Researcher: The surface this minibinder covers runs from a helix and its neighbouring loops to the C-terminal tail of a PglD N-terminal domain-containing protein from Bacteroidota.

The target sequence is: MLYGASGHAKVIIDILCCNNYQINGILDDFSEEKYLYEIPIYKPNIYEISNNTEFLITIGDNTIRKNITSQIFNPFFNAIHPKSIISRFSKIGNGTAIMANVVINADVTIGDHCIINSSSIIEHECIIGNYVHISPNACLAGNVSVGEGSHIGIGASIIPNIKIGKWAKIGAGAVIIQDVPDFACVVGNPGKIIKFLNP

The starting binder, 78 residues long, is: HHRSEEEIQRELSRQYLERELEQKMEKLKIAMEKLRELIENGDLGDEEVQEQIKRVINFIIKTLIEIVEIIIELIALA

Folding the sequences together gives this model.
């Protein structure tokens, strides 16, 4: 069962089809459509779901994904693209999506309900918190940590041993050469804090 | 506005933690209600009901631990 009939959901459906998974339906609060790729869309409170039905939240926004997750007591599954390269020495949480051409190296820990987007690279010993979005083509060097809820923008580069705080936003193409505090919005090359985000 | 970056960070952290505490308290309430419903209305001999009860209990315990951690951090910011 998916939650969120979005553009992100289309990518997840493709991954699940690649893995020969069956998708029972999609829950969406706001969609007026009845189907997405012939998969039925339901309103959340009008469809009875078994207590053991597995879920994946298919919503890109980290705050919204966290809020919906807290309302679901069913188990969560991972959507992992078969063309990702994931070290056998890595650990991946629950409810996490890993897209095509992702590289995850040794001793990486990835939390729950993350989006590890297309062609991103997570080098050895990185620690990724819960509800993190690593955007397409982002590159994290070795021993980088990313706090819960942070968003690493498209094509951003992070040098080794950097700590990125919680709920930070790294702008597209940013080059991060120093630690990023919680709630910071960082852009540019070299990365500079341009504001703090209101939690 | 003559606040230092450290003062801004401390205030944002406090606001975040206060909001998190409120949300965790609400989630705890909802989880306790779900647990009550499973116990009162569920077939306790049913393996699916037993597994759901276990998941809800684990969620409650995790949420309580997080609430304590938030309170400790709020005290440290005071």
């Amino acid at each position: 069962m998916l939650y969120g009939a979005s553009g992100h959901a289309k990518v997840i459906i493709d991954i699940l089809c690649c893995n020969n998974y069956q998708i029972n339906g999609i829950l969406d609060d706001f969609s007026e459509e009845k189907y997405l790729y012939e998969i039925p869309i339901y309103k959340p409170n009008i469809y009875e779901i078994s207590n053991n039905t597995e879920f994946l939240i298919t919503i890109g926004d980290n705050t919204i994904r966290k809020n919906i997750t807290s309302q679901i007591f069913n188990p969560f599954f991972n959507a992992i693209h078969p063309k990702s390269i994931i070290s056998r020495f890595s650990k991946i949480g629950n409810g996490t999506a890993i897209m095509a051409n992702v590289v995850i190296n040794a001793d990486v820990t990835i939390g729950d309900h993350c989006i590890i987007n297309s062609s991103s690279i997570i080098e050895h010993e990185c620690i990724i918190g819960n509800y993190v979005h690593i955007s397409p083509n982002a590159c994290l060097a070795g021993n980088v940590s990313v706090g819960e809820g942070s968003h690493i923008g498209i094509g951003a580069s992070i040098i080794p041993n950097i700590k990125i705080g919680k709920w930070a936003k790294i702008g597209a193409g940013a080059v991060i050469i120093q630690d990023v505090p919680d709630f910071a919005c960082v852009v540019g090359n070299p990365g500079k804090i341009i504001k703090f985000l209101n939690p | 506005h003559h606040r230092s970056e450290e003062e801004i960070q401390r205030e944002l952290s406090r606001q975040y933690l206060e909001r998190e505490l409120e949300q965790k308290m609400e989630k705890l309430k909802i989880a306790m209600e779900k647990l009550r419903e499973l116990i009162e209305n569920g077939d306790l001999g049913d393996e699916e009901v037993q597994e759901q009860i276990k998941r809800v209990i684990n969620f409650i315990i995790k949420t309580l631990i997080e609430i304590v951690e938030i309170i400790i951090e709020l005290i440290a910011l005071a």

How do they meet?

Modeller: The binder's first helix lies across target F196, F183 and W167, then passes K66 and S70. Both binder helices meet target F73, and the second also reaches target N51, N52 and P75. Every structure and outcome here reflects a computed prediction of the interface rather than a laboratory measurement.

Researcher: What do A31F and K34Y do together?

Modeller: That mutant ranks lower, so the start remains the running best. Binder A31 and K34, in the first helix, both rest against target F73, and with the swaps the binder has no reliable placement. The rings may crowd the site, but neither can be blamed separately.

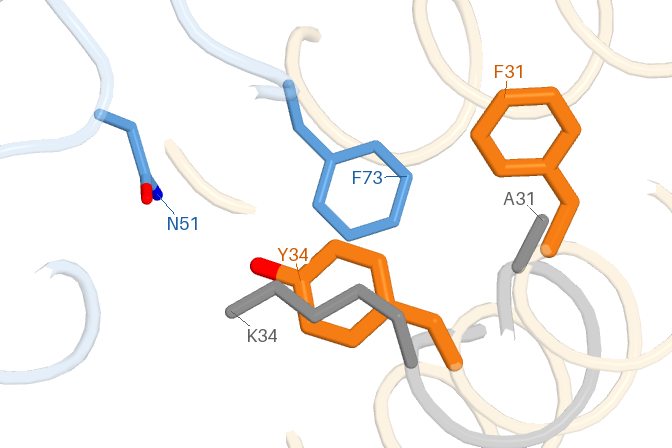
A31F and K34Y near target N51 and F73, with old side chains gray, new ones orange and target residues blue. These views use one predicted model apiece and draw its polar contacts as dashes; the discussion ignores those that don't recur across predictions.

Researcher: And F59V, in the second helix?

Modeller: It ranks higher and becomes the running best. Valine touches target F73, as phenylalanine does, while binder K34 loses its contact with that ring. A smaller hydrophobic side chain may let the helices settle more comfortably around it.

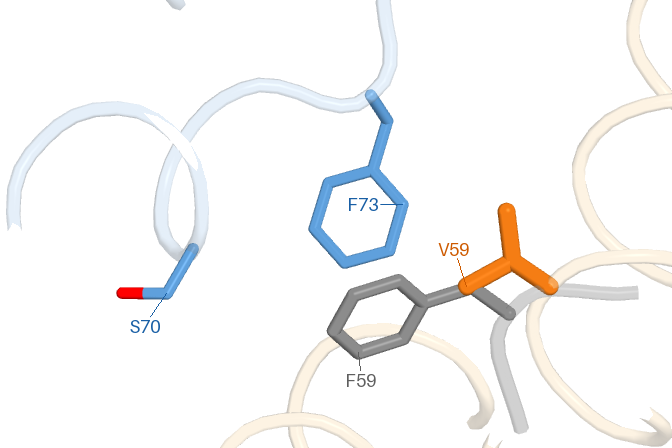
F59V beside target S70 and F73.

Researcher: What about L12Y with V59A?

Modeller: The ranking is about level, and neither swap is kept. In the first helix, tyrosine retains leucine's contacts with target F183 and F196 and adds L197, N198 and P199. Alanine still meets target F73. The swaps could each be neutral or could cancel out.

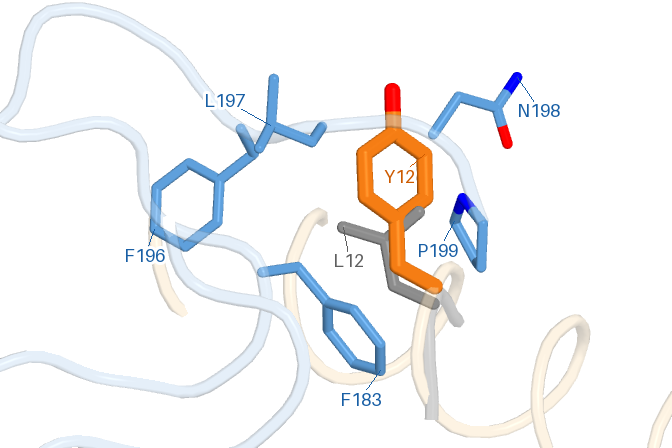
L12Y among target F183, F196, L197, N198 and P199.

Researcher: How does R19Y fare?

Modeller: Lower, so arginine stays. From the first helix it hydrogen-bonds to the backbone of target P199, whereas tyrosine only grazes target N67. Losing that link to the tail is the likely cost.

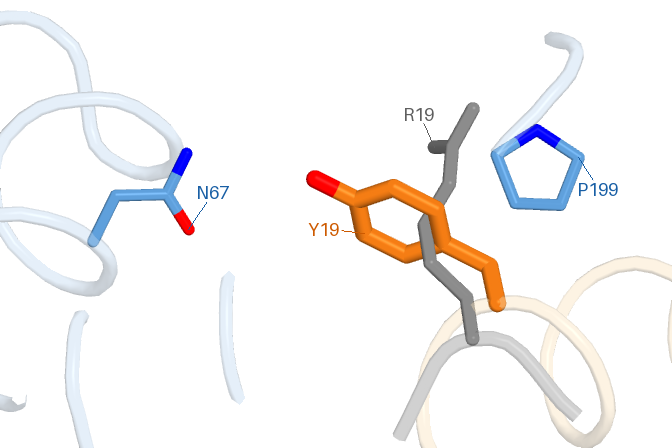
R19Y with target N67 and P199.

Researcher: What happens with Q52D?

Modeller: This mutant ranks lower and is set aside. At this second-helix position, both glutamine and aspartate touch and hydrogen-bond to target N51, so the contacts don't explain the drop.

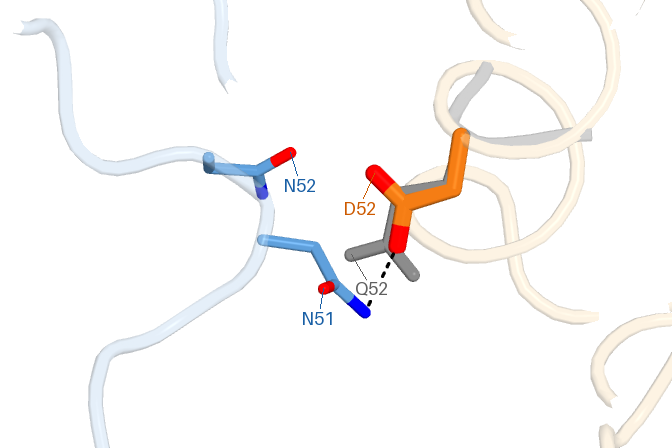
Q52D beside target N51 and N52.

Researcher: And I30M, in the first helix?

Modeller: Methionine ranks higher and is carried forward. It keeps isoleucine's contact with target F73 and also reaches target Q71, plausibly because an unbranched, flexible chain extends farther along the surface.

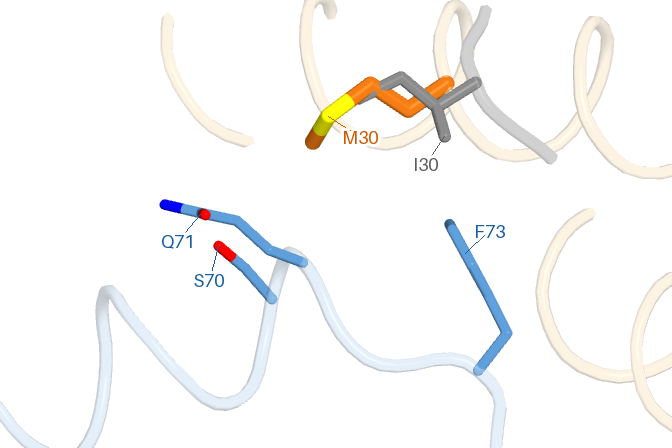
I30M near target S70, Q71 and F73.

Researcher: What does E20D do?

Modeller: It ranks lower, and glutamate stays. Either acid forms a salt bridge from the first helix to target K66, and aspartate avoids the nearby negative charge of target E148. Elsewhere, binder Q9, Y16 and K27 gain contacts, but hydrogen bonds disappear from binder K34, E48 and R55 to target N51, N52 and the F73 backbone, respectively. Perhaps the binder shifts to keep the shorter acid within reach of the lysine.

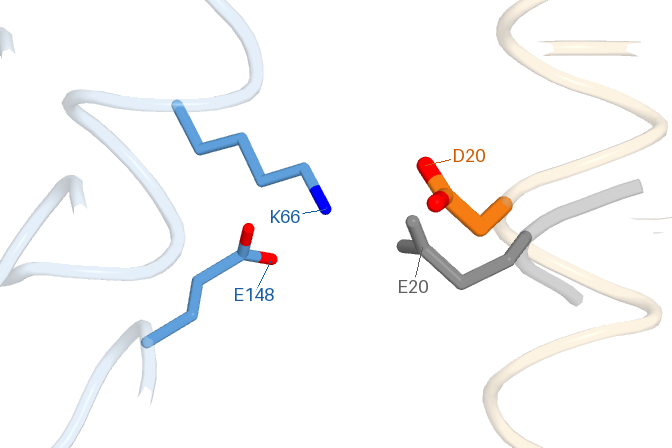
E20D with target K66 and E148.

Researcher: And E20V at the same position?

Modeller: Far lower, so it is dropped. Valine cannot replace glutamate's salt bridge to target K66, and the binder's whole placement becomes uncertain. That suggests the charge pair helps position the helix.

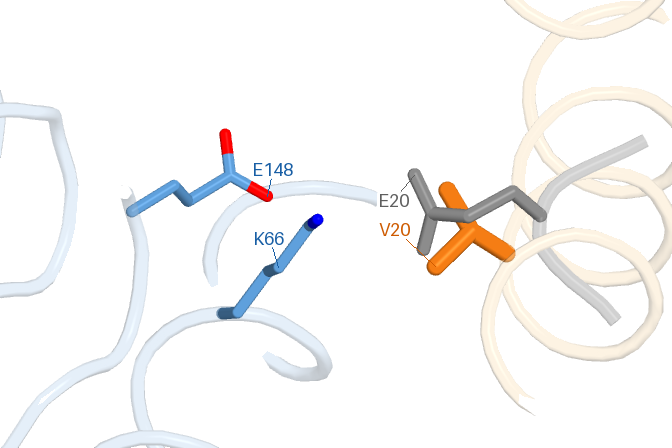
E20V near target K66 and E148.

Researcher: How about K27R, farther along that helix?

Modeller: The swap ranks higher and joins the running best. Lysine only brushes target S70 and F73, while arginine lies against both and hydrogen-bonds to the S70 backbone. The charge is unchanged, so the gain probably comes from arginine's reach and its broad, hydrogen-donating tip.

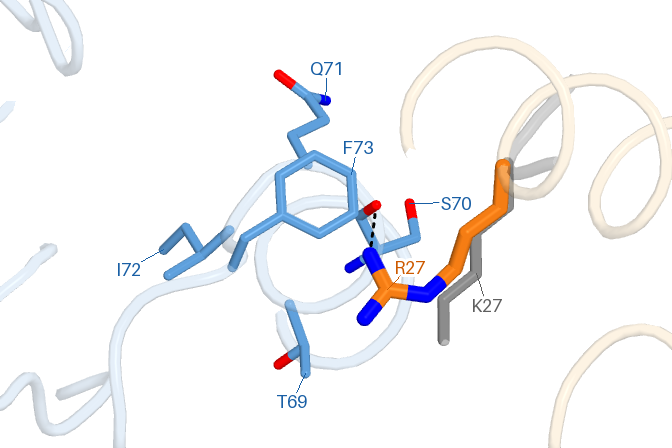
K27R alongside target T69, S70, Q71, I72 and F73.

Researcher: What comes of pairing Q23M with V56M?

Modeller: Together they rank higher, and both are kept. In the first helix, binder Q23 hardly reaches target N67, but methionine lies along K66, N67 and S70. In the second, binder V56 has no stable contact, but methionine meets target F73. Binder R27 also gains a hydrogen bond to the target's I72 backbone. Both methionines may fill gaps, though the credit can't be divided.

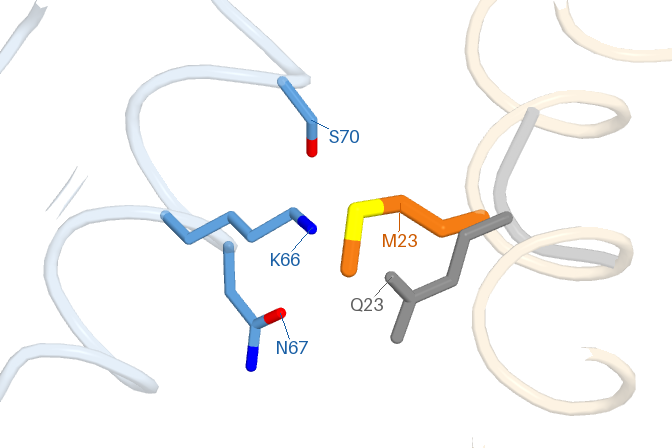
Q23M beside target K66, N67 and S70.

Researcher: And M23I with M56R?

Modeller: That pair ranks far lower, so the methionines remain. Isoleucine loses target K66 and only skims N67 and S70. Arginine still touches target F73, but brings a charge to a hydrophobic cluster. Binder L12 also loses target P199, and binder K34 its hydrogen bond to target N51. Either swap, or both, could be responsible.

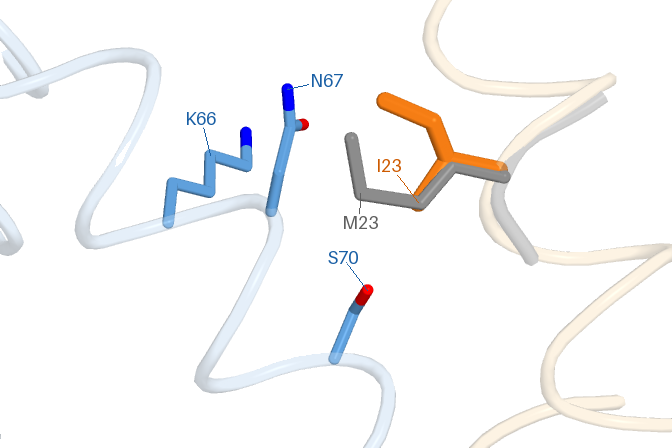
M23I with target K66, N67 and S70.

Researcher: Where does E20K land?

Modeller: Far lower than the running best, which stands. The salt bridge to target K66 is gone, and lysine finds no lasting partner, even with target E148 nearby. Alongside the aspartate and valine mutants, this suggests the position needs both glutamate's charge and its length.

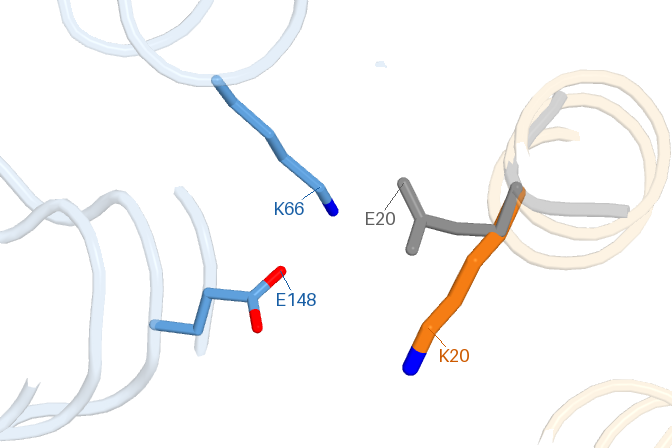
E20K near target K66 and E148.

Researcher: What does Q52D do on the present running best?

Modeller: Here it ranks about the same and isn't adopted. Aspartate again preserves glutamine's contact and hydrogen bond with target N51. Its earlier drop doesn't recur, so the effect may depend on the surrounding sequence.

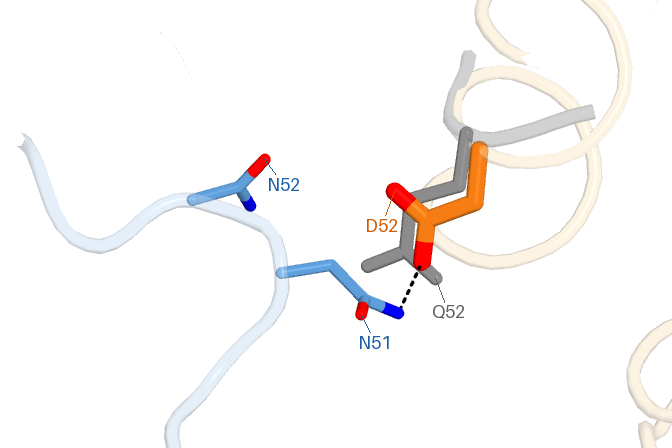
Q52D with target N51 and N52.

Researcher: And R27Y?

Modeller: Tyrosine ranks lower, leaving arginine in place. It keeps the contacts with target S70 and F73 and the hydrogen bond to the I72 backbone, but loses the bond to the S70 backbone. Binder M30 also parts from target Q71. A rigid ring with a hydroxyl seems less able to bridge this stretch of backbone than arginine's forked tip.

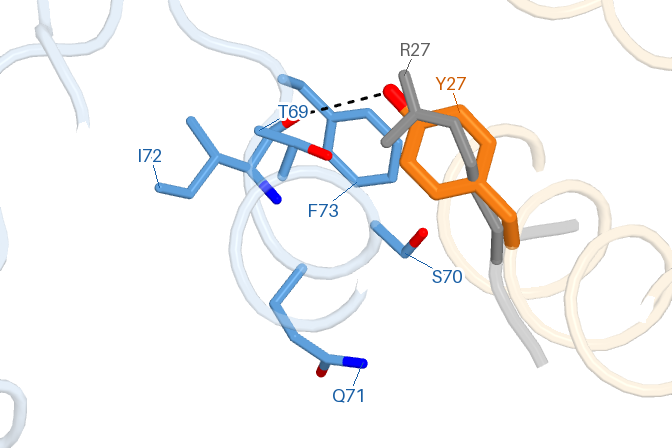
R27Y alongside target T69, S70, Q71, I72 and F73.

Researcher: How does R55K, in the second helix, compare?

Modeller: It roughly ties, and arginine is retained. Arginine leans on target P75, whereas lysine hydrogen-bonds to the target's F73 backbone. Binder Q52 switches its hydrogen bond from target N51 to target N52, and binder L12 loses target P199. This looks like an even trade.

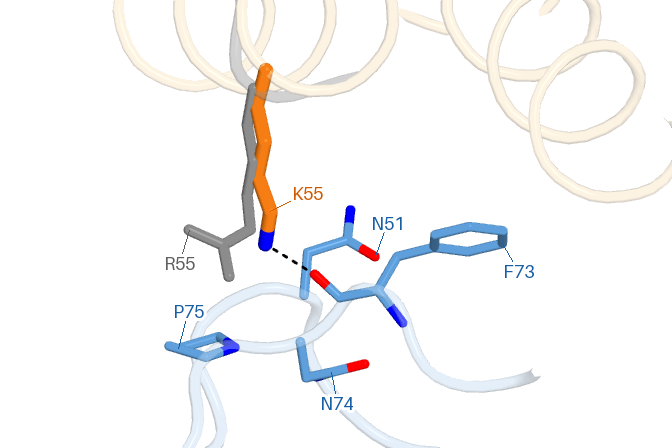
R55K among target N51, F73, N74 and P75.

Researcher: What about M56I?

Modeller: The ranking is essentially unchanged, so methionine stays. Both side chains rest against target F73, suggesting that either hydrophobic shape serves if it reaches the ring.

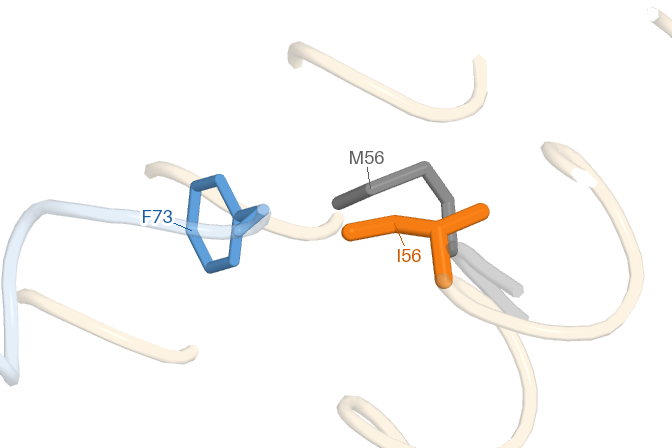
M56I beside target F73.

Researcher: And E26N combined with Q52D?

Modeller: This mutant ranks about level, and neither swap is taken up. Position 26, in the binder's first helix, makes no consistent target contact with either side chain. Aspartate at binder position 52 keeps the same interactions with target N51.

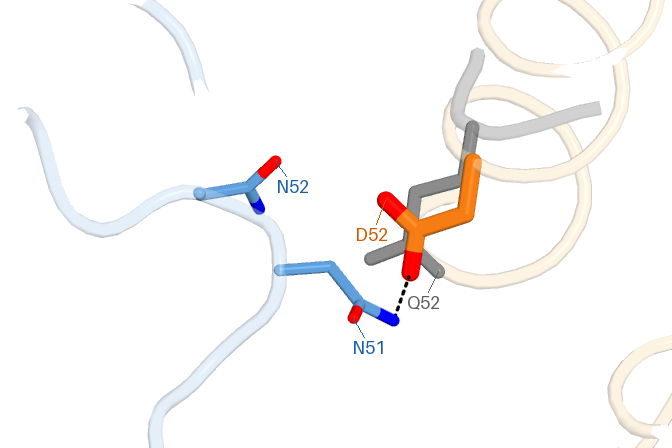
Q52D near target N51 and N52.

Researcher: Which design is best overall?

Modeller: The one carrying Q23M, K27R, I30M, V56M and F59V. It ranks far higher than the start, and its interface is predicted with confidence.

Its sequence is: HHRSEEEIQRELSRQYLERELEMKMERLKMAMEKLRELIENGDLGDEEVQEQIKRMINVIIKTLIEIVEIIIELIALA

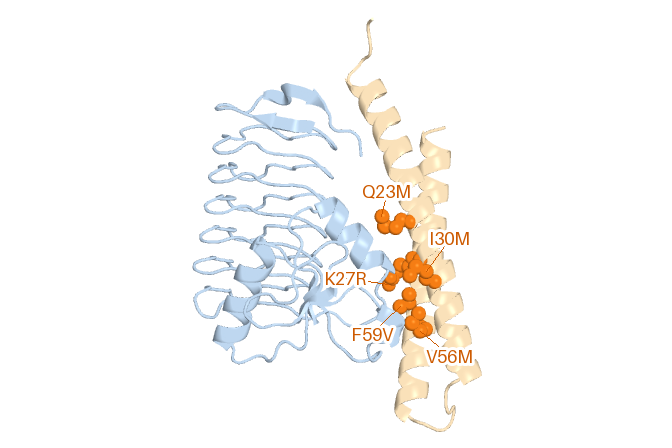
The whole final complex, with the target pale blue, the binder pale orange and side chains that differ from the start as orange spheres.

Researcher: What does this target want from a binder?

Modeller: The predictions favor a nonaromatic, hydrophobic cradle for target F73, made of binder M30, A31, V59 and methionine or isoleucine at 56. Along the target's helix, they favor glutamate at binder position 20 to pair with target K66, and arginine at 27 to bond with the backbone of target S70 and I72. Binder M23 covers the surface between, though its gain is seen only together with M56.

At the target's tail end, binder E5, I8, Q9, L12 and Y16 cover the patch around target W167, F183 and F196, but no mutant isolates their contributions. Arginine is preferred to tyrosine at binder position 19, although its bond to the tail is absent from the final model. At the opposite edge, binder K34, E48 and Q52 supply hydrogen bonds to target N51 and N52, and binder position 55 accepts arginine or lysine.

The predictions argue against shortening, neutralizing or reversing the acid at binder position 20, against tyrosine at 19 or 27, and against pairing A31F with K34Y or M23I with M56R.